# Design review: an antibody Fv against a Cupin 2 barrel protein

The target was a Cupin 2 conserved barrel domain-containing protein from Pseudonocardiaceae.

Target sequence, possibly a single domain (residues unprefixed below): MFERHGFVFHPHASPSNGGSTQIALWTVEVPADAESERHQVDKEEVFHVLEGSVTINDVAAGAGDTVVVPPHLEFQLVGGPAKVLVATSVGITGLVGDQRITPPWAV

Starting Fv (heavy chain H:, light chain L:, each numbered sequentially): VH: EVQLQQSGPELVKPGASVKISCKASGYTFTDSNMNWVKQSHGKSLEWIGDIKAKNGHASYNQKFKARATLTVDKSSSTAYMELRSLTSEDSAVYYCVKTDFKFFGLNAGDVWGTGTTVTVSS VL: DIVMTQSPASLAVSLGQRATISCRASKSLSENGYSQLHWYQQKPGQPPKLLIYLVSKLASGVPVRFSGSGSGTDFTLNIHPVEEEDVATYYCQHVDFTTITFGSGTKLEIK

Computed backbone of the complex, before any changes:
């Protein structure tokens, strides 16, 4: 797992987790009063809230809700506490300002 | 200009605690993370942890997690590091270090504090 | 956990010559898309100062005689030409999502 500033990422499927070649899947625990950096990714992300509540791309979501964020749209996570299941494509990269990054829980 | 002014030297006994302050000026305090770094014997650098000034969420080096507590006071733009159960190996200079607010982005220590010498003696 | 090994531990270089400082990671940093590598300069009696970030980018106010390069496990700081004011200890730093690790330091002296 990967932890920083109260966010906890639990990888479930990726090339290094069960040998997934197309789908990356993880759960993120979002802390109370969370505010992620605004960023965009180059693949579609599906956020499914398992517990609690969080605002994703300015959409308030609670348990059972799903938010789809298209590629190349800048967004952030705000609020918590929540537990969110995230699905996307293997090979996803993020852009924060002009810096390109690869989420370690998706590789 | 960005400045990080730290509290003065501390002389403490083994088993005691110390709380070091770091007052920030010249930038928006809540836009950044405050890191803490230990320098032993004027050479070895160790990251203790960092704290997001906006919401007070901290992350710790596992080595220090049981004994260190990072906090912020947004109203005074001041970060604090408390280190408990001190031993002689905790004698060092402690720095606060500003990094930009970067969850996914650049995390480089662009401004370092003045340093606080902690001496643990019997 | 990644260990950052610097070499040499110290070096003495004549004024006007090239100083080369190496930083080696125990695992390839190109396998971790979150990995960042930075260099700091610490002059005697002063706090460290950011010198180079993201392998090769100069921090504000840093002269172009400093340069950084590398990938994978091997990273290099070059100083050319070396000047009197460059007497310092140089540290590499690795940053990933969960950990921050400094190299052991390299002391530069003028001979």
């Amino acid at each position: 797992m990967f932890e920083r500033h109260g966010f906890v990422f639990h990888p479930h499927a990726s090339p290094s987790n069960g040998g997934s070649t197309q789908i990356a899947l993880w759960t993120v625990e979002v802390p109370a009063d969370a505010e992620s950096e605004r960023h965009q990714v180059d693949k579609e992300e599906v956020f499914h809230v398992l517990e609690g509540s969080v605002t994703i791309n300015d959409v308030a979501a609670g348990a059972g809700d799903t938010v789809v964020v298209p590629p190349h749209l800048e967004f952030q996570l705000v609020g918590g506490p929540a537990k969110v299941l995230v699905a996307t494509s293997v090979g996803i990269t993020g852009l924060v300002g002009d810096q390109r990054i690869t989420p370690p829980w998706a590789v | 200009e960005v400045q990080l002014q730290q509290s003065g030297p501390e002389l403490v006994k083994p088993g005691a605690s110390v709380k070091i302050s770091c007052k920030a000026s010249g930038y928006t305090f809540t836009d950044s993370n405050m890191n803490w770094v230990k320098q032993s014997h004027g050479k070895s650098l160790e990251w203790i942890g960092d704290i997001k000034a906006k919401n007070g969420h901290a992350s710790y080096n596992q080595k220090f997690k049981a004994r260190a507590t990072l906090t912020v006071d947004k109203s005074s733009s001041t970060a604090y590091m408390e280190l408990r159960s001190l031993t002689s190996e905790d004698s060092a200079v402690y720095y606060c270090v500003k990094t930009d607010f970067k969850f996914f982005g650049l995390n480089a220590g662009d401004v370092w504090g003045t340093g606080t010498t902690v001496t643990v003696s019997s | 956990d990644i260990v950052m090994t610097q070499s040499p531990a110290s070096l003495a270089v004549s004024l006007g010559q090239r100083a080369t400082i190496s930083c080696r990671a125990s695992k390839s940093l190109s396998e971790n898309g979150y990995s960042q590598l930075h260099w700091y300069q610490q002059k005697p009696g002063q706090p460290p100062k950011l010198l180079i970030y993201l392998v090769s980018k100069l921090a504000s106010g840093v002269p172009v005689r400093f340069s950084g390069s590398g990938s994978g496990t091997d990273f290099t700081l070059n100083i050319h030409p070396v000047e009197e004011e460059d007497v310092a200890t140089y540290y590499c730093q690795h940053v990933d999502f969960t950990t921050i690790t400094f190299g052991s330091g390299t002391k530069l002296e003028i001979k």

Every structure and outcome here was predicted by computer, and none was measured in a laboratory.

## The Arg4–His5 patch and the Gln99 edge

The first mutant, H:p.Ser59Tyr, replaced a CDR-H2 serine that hydrogen-bonded to the backbone of the target's His5. Predicted affinity fell, and the starting design remained the incumbent. The tyrosine lay against Arg4 without that bond, suggesting that added packing was a poor trade for a short, well-placed hydroxyl.

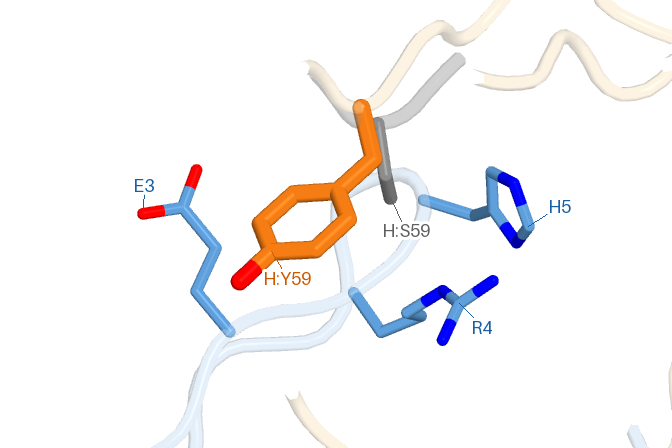
H:p.Ser59Tyr is shown with the old side chain in gray, the new one in orange, and target residues Glu3, Arg4 and His5 in blue. Here and below, any dashes link polar atoms that lie close in one sampled model; the text goes by what most predictions agree on, which may be fewer bonds.

H:p.Gly105Val + L:p.Leu54Val + L:p.Thr98Arg changed a CDR-H3 glycine grazing Val96, a CDR-L2 leucine grazing Gln99 and a CDR-L3 threonine resting on Phe2. This mutant ranked far worse and was dropped. It could not be placed reliably on the target, so neither a particular contact nor a single mutation could be blamed.

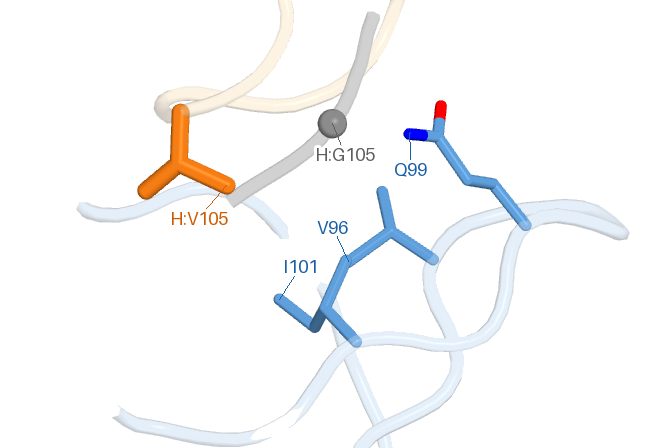
H:p.Gly105Val is overlaid on the earlier design's pose, near Val96, Gln99 and Ile101.

H:p.Asp50Glu lengthened a CDR-H2 acid that formed a salt bridge with Arg4 and both hydrogen-bonded to and packed against His5. Predicted binding was weaker, so aspartate stayed. Glutamate kept both polar links but lost the packing; its extra methylene probably fitted the site less well.

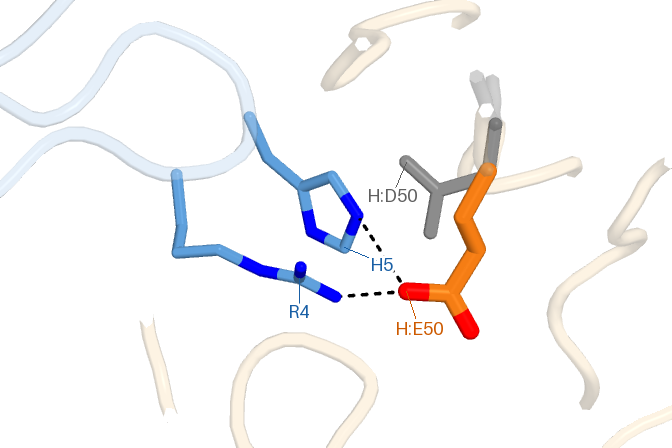
H:p.Asp50Glu appears beside Arg4 and His5.

## The Glu35–Glu37 loop and the Thr102 rim

In H:p.Phe103Leu + H:p.Leu106Asp + L:p.Glu31Asp, the original CDR-H3 phenylalanine lay against Phe7, Phe9 and Glu37, with a backbone hydrogen bond to Glu37. H:Leu106 only brushed Gln99, and the CDR-L1 glutamate had no stable partner. Predicted affinity rose, making this mutant the incumbent.

H:Leu103 kept only the backbone bond, and H:Asp106 remained marginal. L:Asp31 packed against Ile101 and Thr102 and hydrogen-bonded to both the backbone and side chain of Thr102. L:Asn32 gained contacts with Arg100 and Thr102, H:Phe101 reached His5, and L:Tyr34 left Ile101. The shorter acid may have suited this polar rim, but the combination did not isolate its contribution.

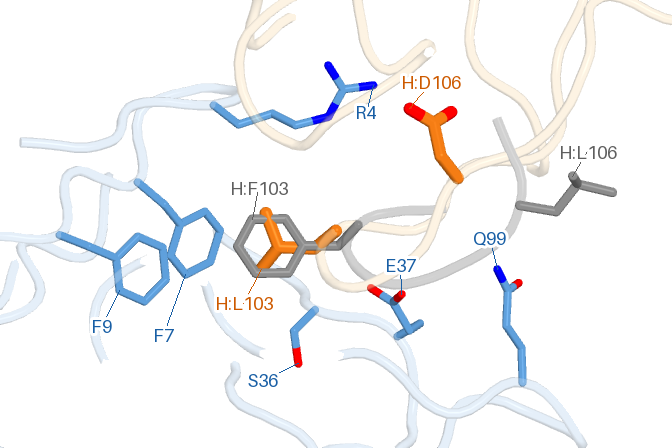
H:p.Phe103Leu + H:p.Leu106Asp is shown with Arg4, Phe7, Phe9, Ser36, Glu37 and Gln99.

H:p.Lys54Leu + H:p.Phe101Leu + L:p.Asn32Gly altered a CDR-H2 lysine packed against and salt-bridged to Glu35, the phenylalanine on His5, and the asparagine that touched Arg100 and hydrogen-bonded to Thr102. The modelled interaction got weaker, and the incumbent stood. H:Leu54 met Glu35 without a charge pair, while the other new residues made only glancing contacts. L:Asp31 lost its Thr102 hydrogen bonds and its packing with Ile101, which L:Tyr34 regained. Any of these losses could have mattered.

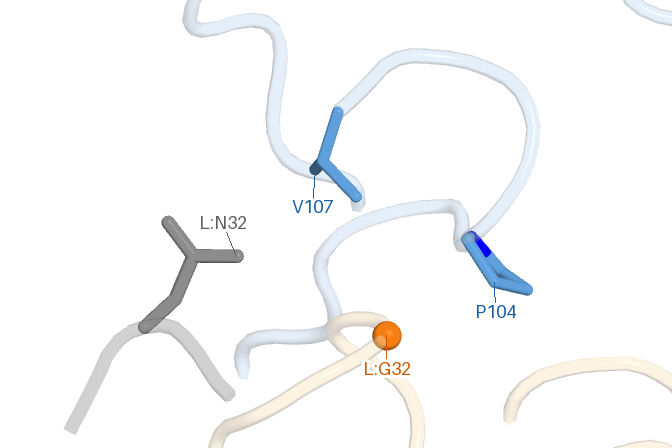
L:p.Asn32Gly is shown near Pro104 and Val107, with the old binder overlaid on the new pose.

## The heavy-chain loops and the target's N-terminal segment

H:p.Asp50Lys reversed the charge of the residue engaging Arg4 and His5. Predicted affinity fell sharply, and the mutation was discarded. No dependable pose emerged, but a longer, positive side chain would plausibly repel Arg4.

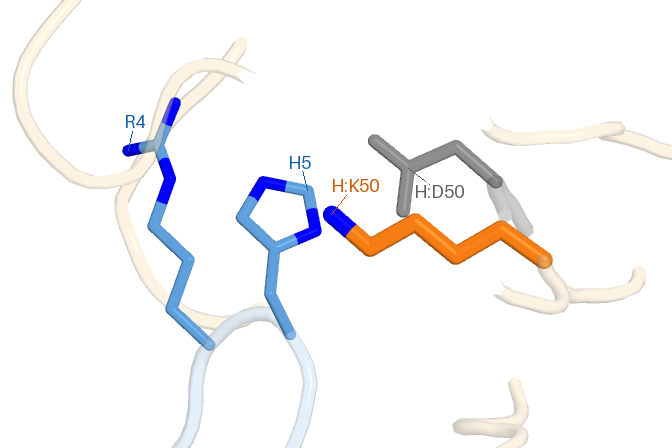
H:p.Asp50Lys is drawn with Arg4 and His5.

H:p.Ser59Glu put an acid in place of the serine bonded to the His5 backbone. It ranked far worse, so serine was retained. Like tyrosine, glutamate lay against Arg4 and lacked the bond. Although H:Asn33 and L:Tyr34 gained contacts, H:His57 lost its bond to the Ala32 backbone, and H:Lys54 and H:Lys102 lost packing. Both replacements suggested that position 59 needed a small hydrogen-bonding group.

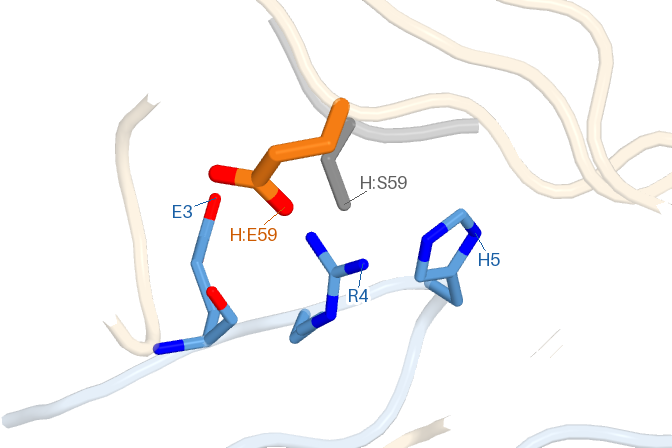
H:p.Ser59Glu appears with Glu3, Arg4 and His5.

H:p.Leu103Phe restored the aromatic ring where leucine made only a backbone bond to Glu37. Predicted binding was essentially unchanged, and the incumbent kept leucine. Phenylalanine preserved that bond and packed against Ser36 and His39, while H:Asp106 paired with Arg4 and L:Phe97 left Glu3. The shared backbone bond may have mattered more than the choice between these hydrophobic side chains.

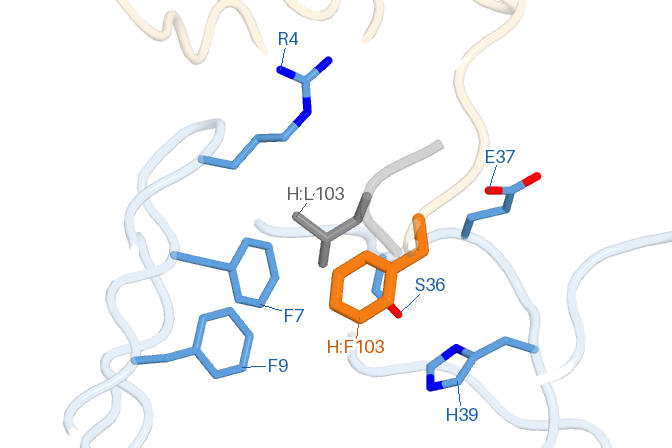
H:p.Leu103Phe is shown among Arg4, Phe7, Phe9, Ser36, Glu37 and His39.

L:p.Thr98Lys exchanged the threonine resting on Phe2 for a long, positive side chain. The modelled interaction got weaker, and threonine stayed. Lysine still lay against Phe2, so the contacts did not explain the decline.

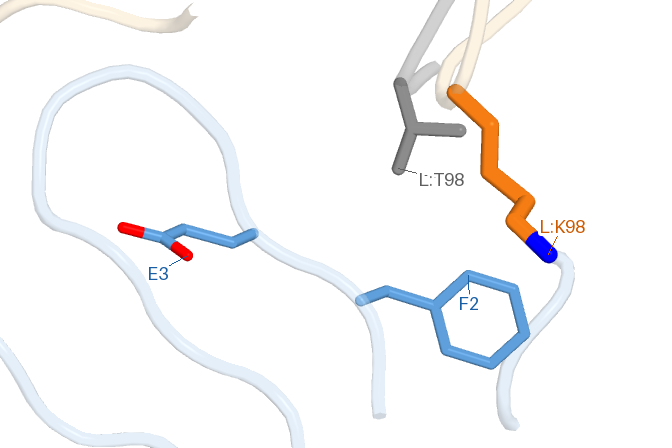
L:p.Thr98Lys is drawn beside Phe2 and Glu3.

H:p.Phe101Asp replaced the CDR-H3 ring on His5 with a small acid. The mutant ranked better and became the incumbent. Aspartate merely skimmed Glu37, and H:Lys102 lost its packing with Val96, leaving no evident explanation in the contacts. The ring's contact with His5 appeared dispensable.

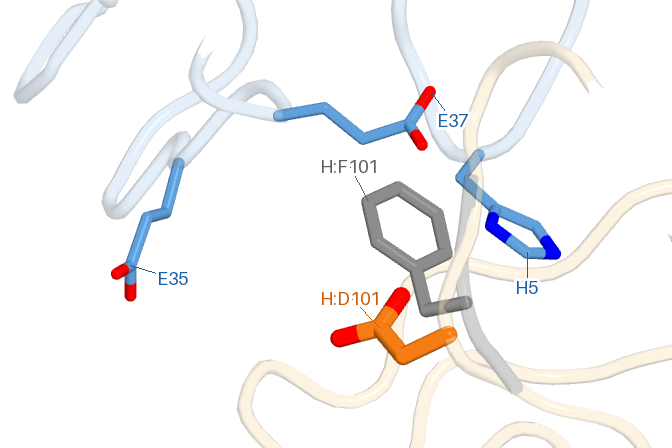
H:p.Phe101Asp appears with His5, Glu35 and Glu37.

## The aromatic surface around Trp105

L:p.Phe97Arg changed the CDR-L3 ring nestled among Phe2, Arg4, Phe9 and Trp105. Predicted binding was much weaker, and the incumbent held. Arginine instead lay against Ile101 and Pro104 and hydrogen-bonded to the Thr102 backbone. A largely aromatic site already containing Arg4 probably disfavored another positive charge.

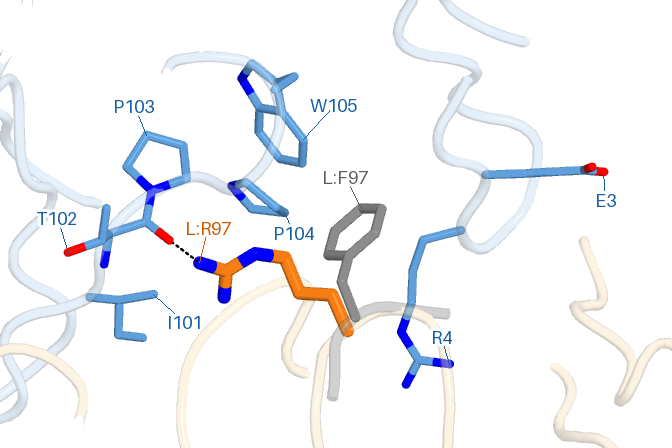
L:p.Phe97Arg is shown with Glu3, Arg4 and the stretch from Ile101 to Trp105.

H:p.Phe104Ser substituted a CDR-H3 residue that packed against Trp105 and bonded through its backbone to Glu37. Predicted affinity fell steeply, so phenylalanine was kept. Serine made neither contact and sat against Val96 and Gln99, while H:Lys54, H:Leu103 and L:Tyr34 also lost contacts. The large ring likely helped to seat the loop.

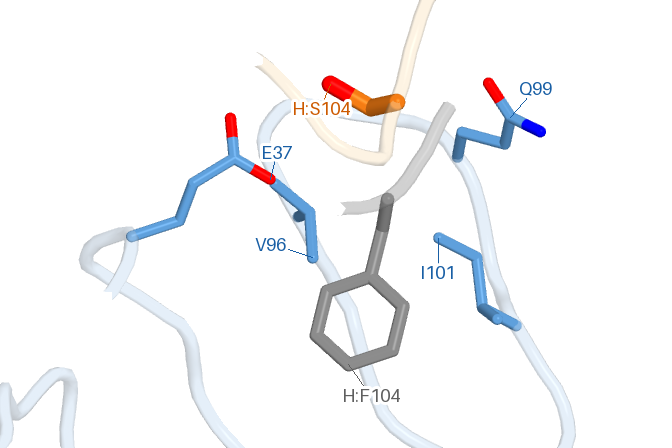
H:p.Phe104Ser is shown near Glu37, Val96, Gln99 and Ile101, with the old binder overlaid on the new pose.

## The CDR-H2 charge pairs

H:p.Lys54Ile placed a branched hydrophobic residue where lysine packed against and salt-bridged to Glu35. It ranked worse and was set aside. Isoleucine scarcely reached Glu35, consistent with a need for lysine's length and charge.

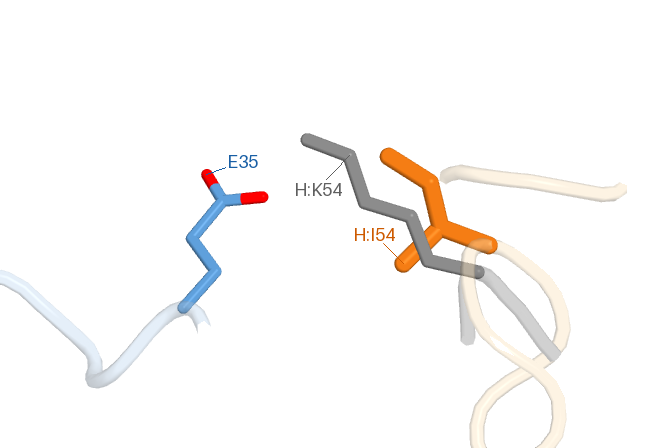
H:p.Lys54Ile is drawn beside Glu35.

H:p.Asp50Glu was then tested in the current incumbent, where aspartate still engaged Arg4 and His5. The modelled interaction got much weaker, and aspartate again stayed. This time glutamate retained the salt bridge, hydrogen bond and packing. H:Asn33 and H:Leu103 gained contacts with His5, and H:Phe104 with Val96, but H:Lys54 lost its packing against Glu35. Lost His5 packing therefore could not explain both glutamate results; the extra length may instead have strained the local geometry.

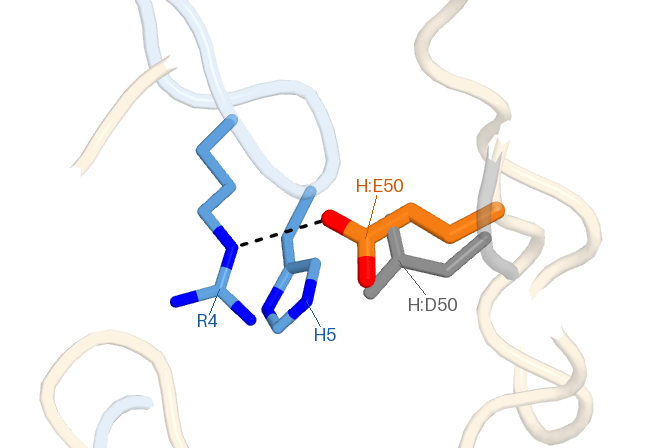
H:p.Asp50Glu appears in this background with Arg4 and His5.

## Gln99, the aromatic surface and Glu35

H:p.Asp106Leu returned the starting residue to a position where aspartate only brushed Gln99. Predicted binding was stronger, and this mutant became the incumbent. The leucine backbone hydrogen-bonded to Gln99, the H:Lys102 backbone bonded to Arg4, and H:Leu103 and H:Phe104 gained packing with Ser36 and Phe9, respectively. Leucine seemed to act by settling CDR-H3, since its side chain made no packing contact with the target.

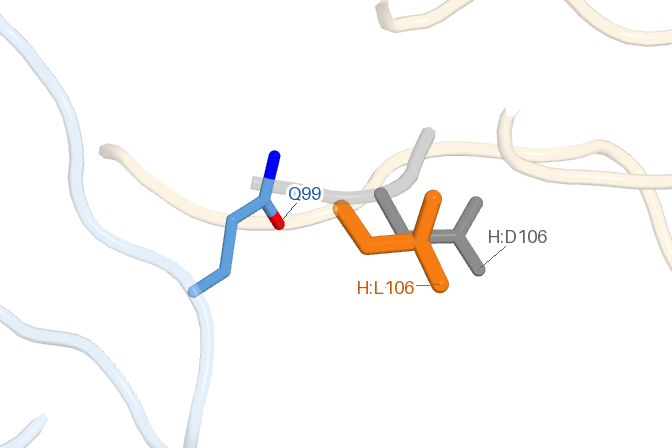
H:p.Asp106Leu is shown next to Gln99.

L:p.Phe97Asp introduced an acid in place of the ring contacting Phe2, Arg4, Phe9 and Trp105. The mutant ranked far worse and was rejected. Its pose was too uncertain to interpret, but poor results with both charges pointed to the value of nonpolar bulk here.

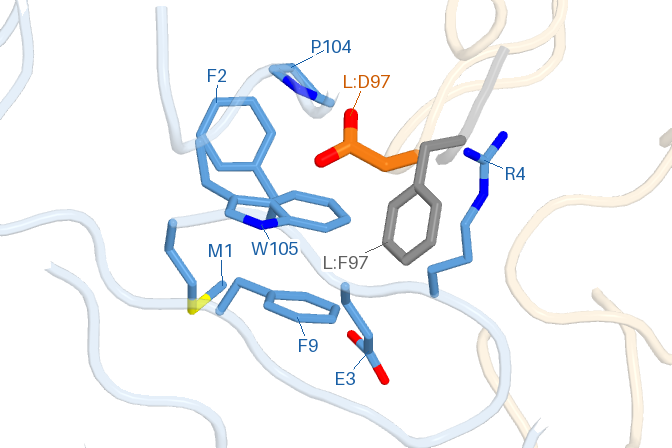
L:p.Phe97Asp is drawn with target residues including Phe2, Arg4, Phe9 and Trp105.

H:p.Lys54Gly removed the side chain paired with Glu35. Predicted affinity fell, leaving the incumbent in place. Glycine had no lasting target contact, and the H:Lys102 and H:Leu103 backbones lost their bonds to Arg4. As with leucine and isoleucine, the salt bridge was absent, making its loss a likely common factor.

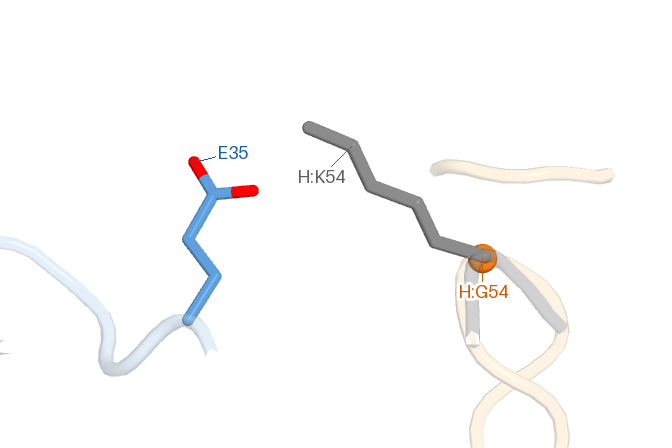
H:p.Lys54Gly appears with Glu35.

## The whole interface

The best design carried H:p.Phe101Asp + H:p.Phe103Leu + L:p.Glu31Asp. It ranked far better than the start, and its interface was predicted with confidence.

Final Fv: VH: EVQLQQSGPELVKPGASVKISCKASGYTFTDSNMNWVKQSHGKSLEWIGDIKAKNGHASYNQKFKARATLTVDKSSSTAYMELRSLTSEDSAVYYCVKTDDKLFGLNAGDVWGTGTTVTVSS VL: DIVMTQSPASLAVSLGQRATISCRASKSLSDNGYSQLHWYQQKPGQPPKLLIYLVSKLASGVPVRFSGSGSGTDFTLNIHPVEEEDVATYYCQHVDFTTITFGSGTKLEIK

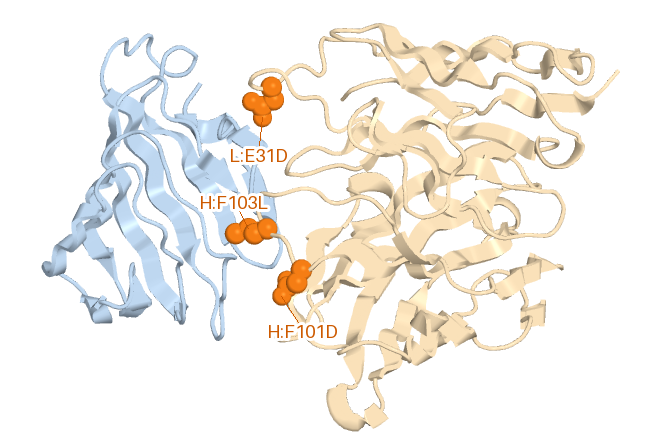
The final complex is shown with the target in pale blue, the binder in pale orange, and side chains that differ from the start as orange spheres.

The predictions favored a precise polar arrangement in CDR-H2: a short acid at H:Asp50 for Arg4 and His5, a small hydroxyl at H:Ser59 for the His5 backbone, and a long positive side chain at H:Lys54 for Glu35. They also favored the aromatic rings of L:Phe97 and H:Phe104 against Phe9 and Trp105, although no other hydrophobic residues were tried there.

In CDR-H3, whose backbone bonded to Arg4, Glu37 and Gln99, they preferred H:Asp101 and H:Leu106 and accepted either leucine or phenylalanine at position 103. L:Asp31 and L:Asn32 supplied short polar groups for Thr102, though neither was tested alone. The predictions argued against lengthening or reversing the acid at H:Asp50, enlarging H:Ser59, neutralizing H:Lys54, placing a long positive residue at L:Thr98, and exchanging either aromatic anchor for a polar or charged side chain.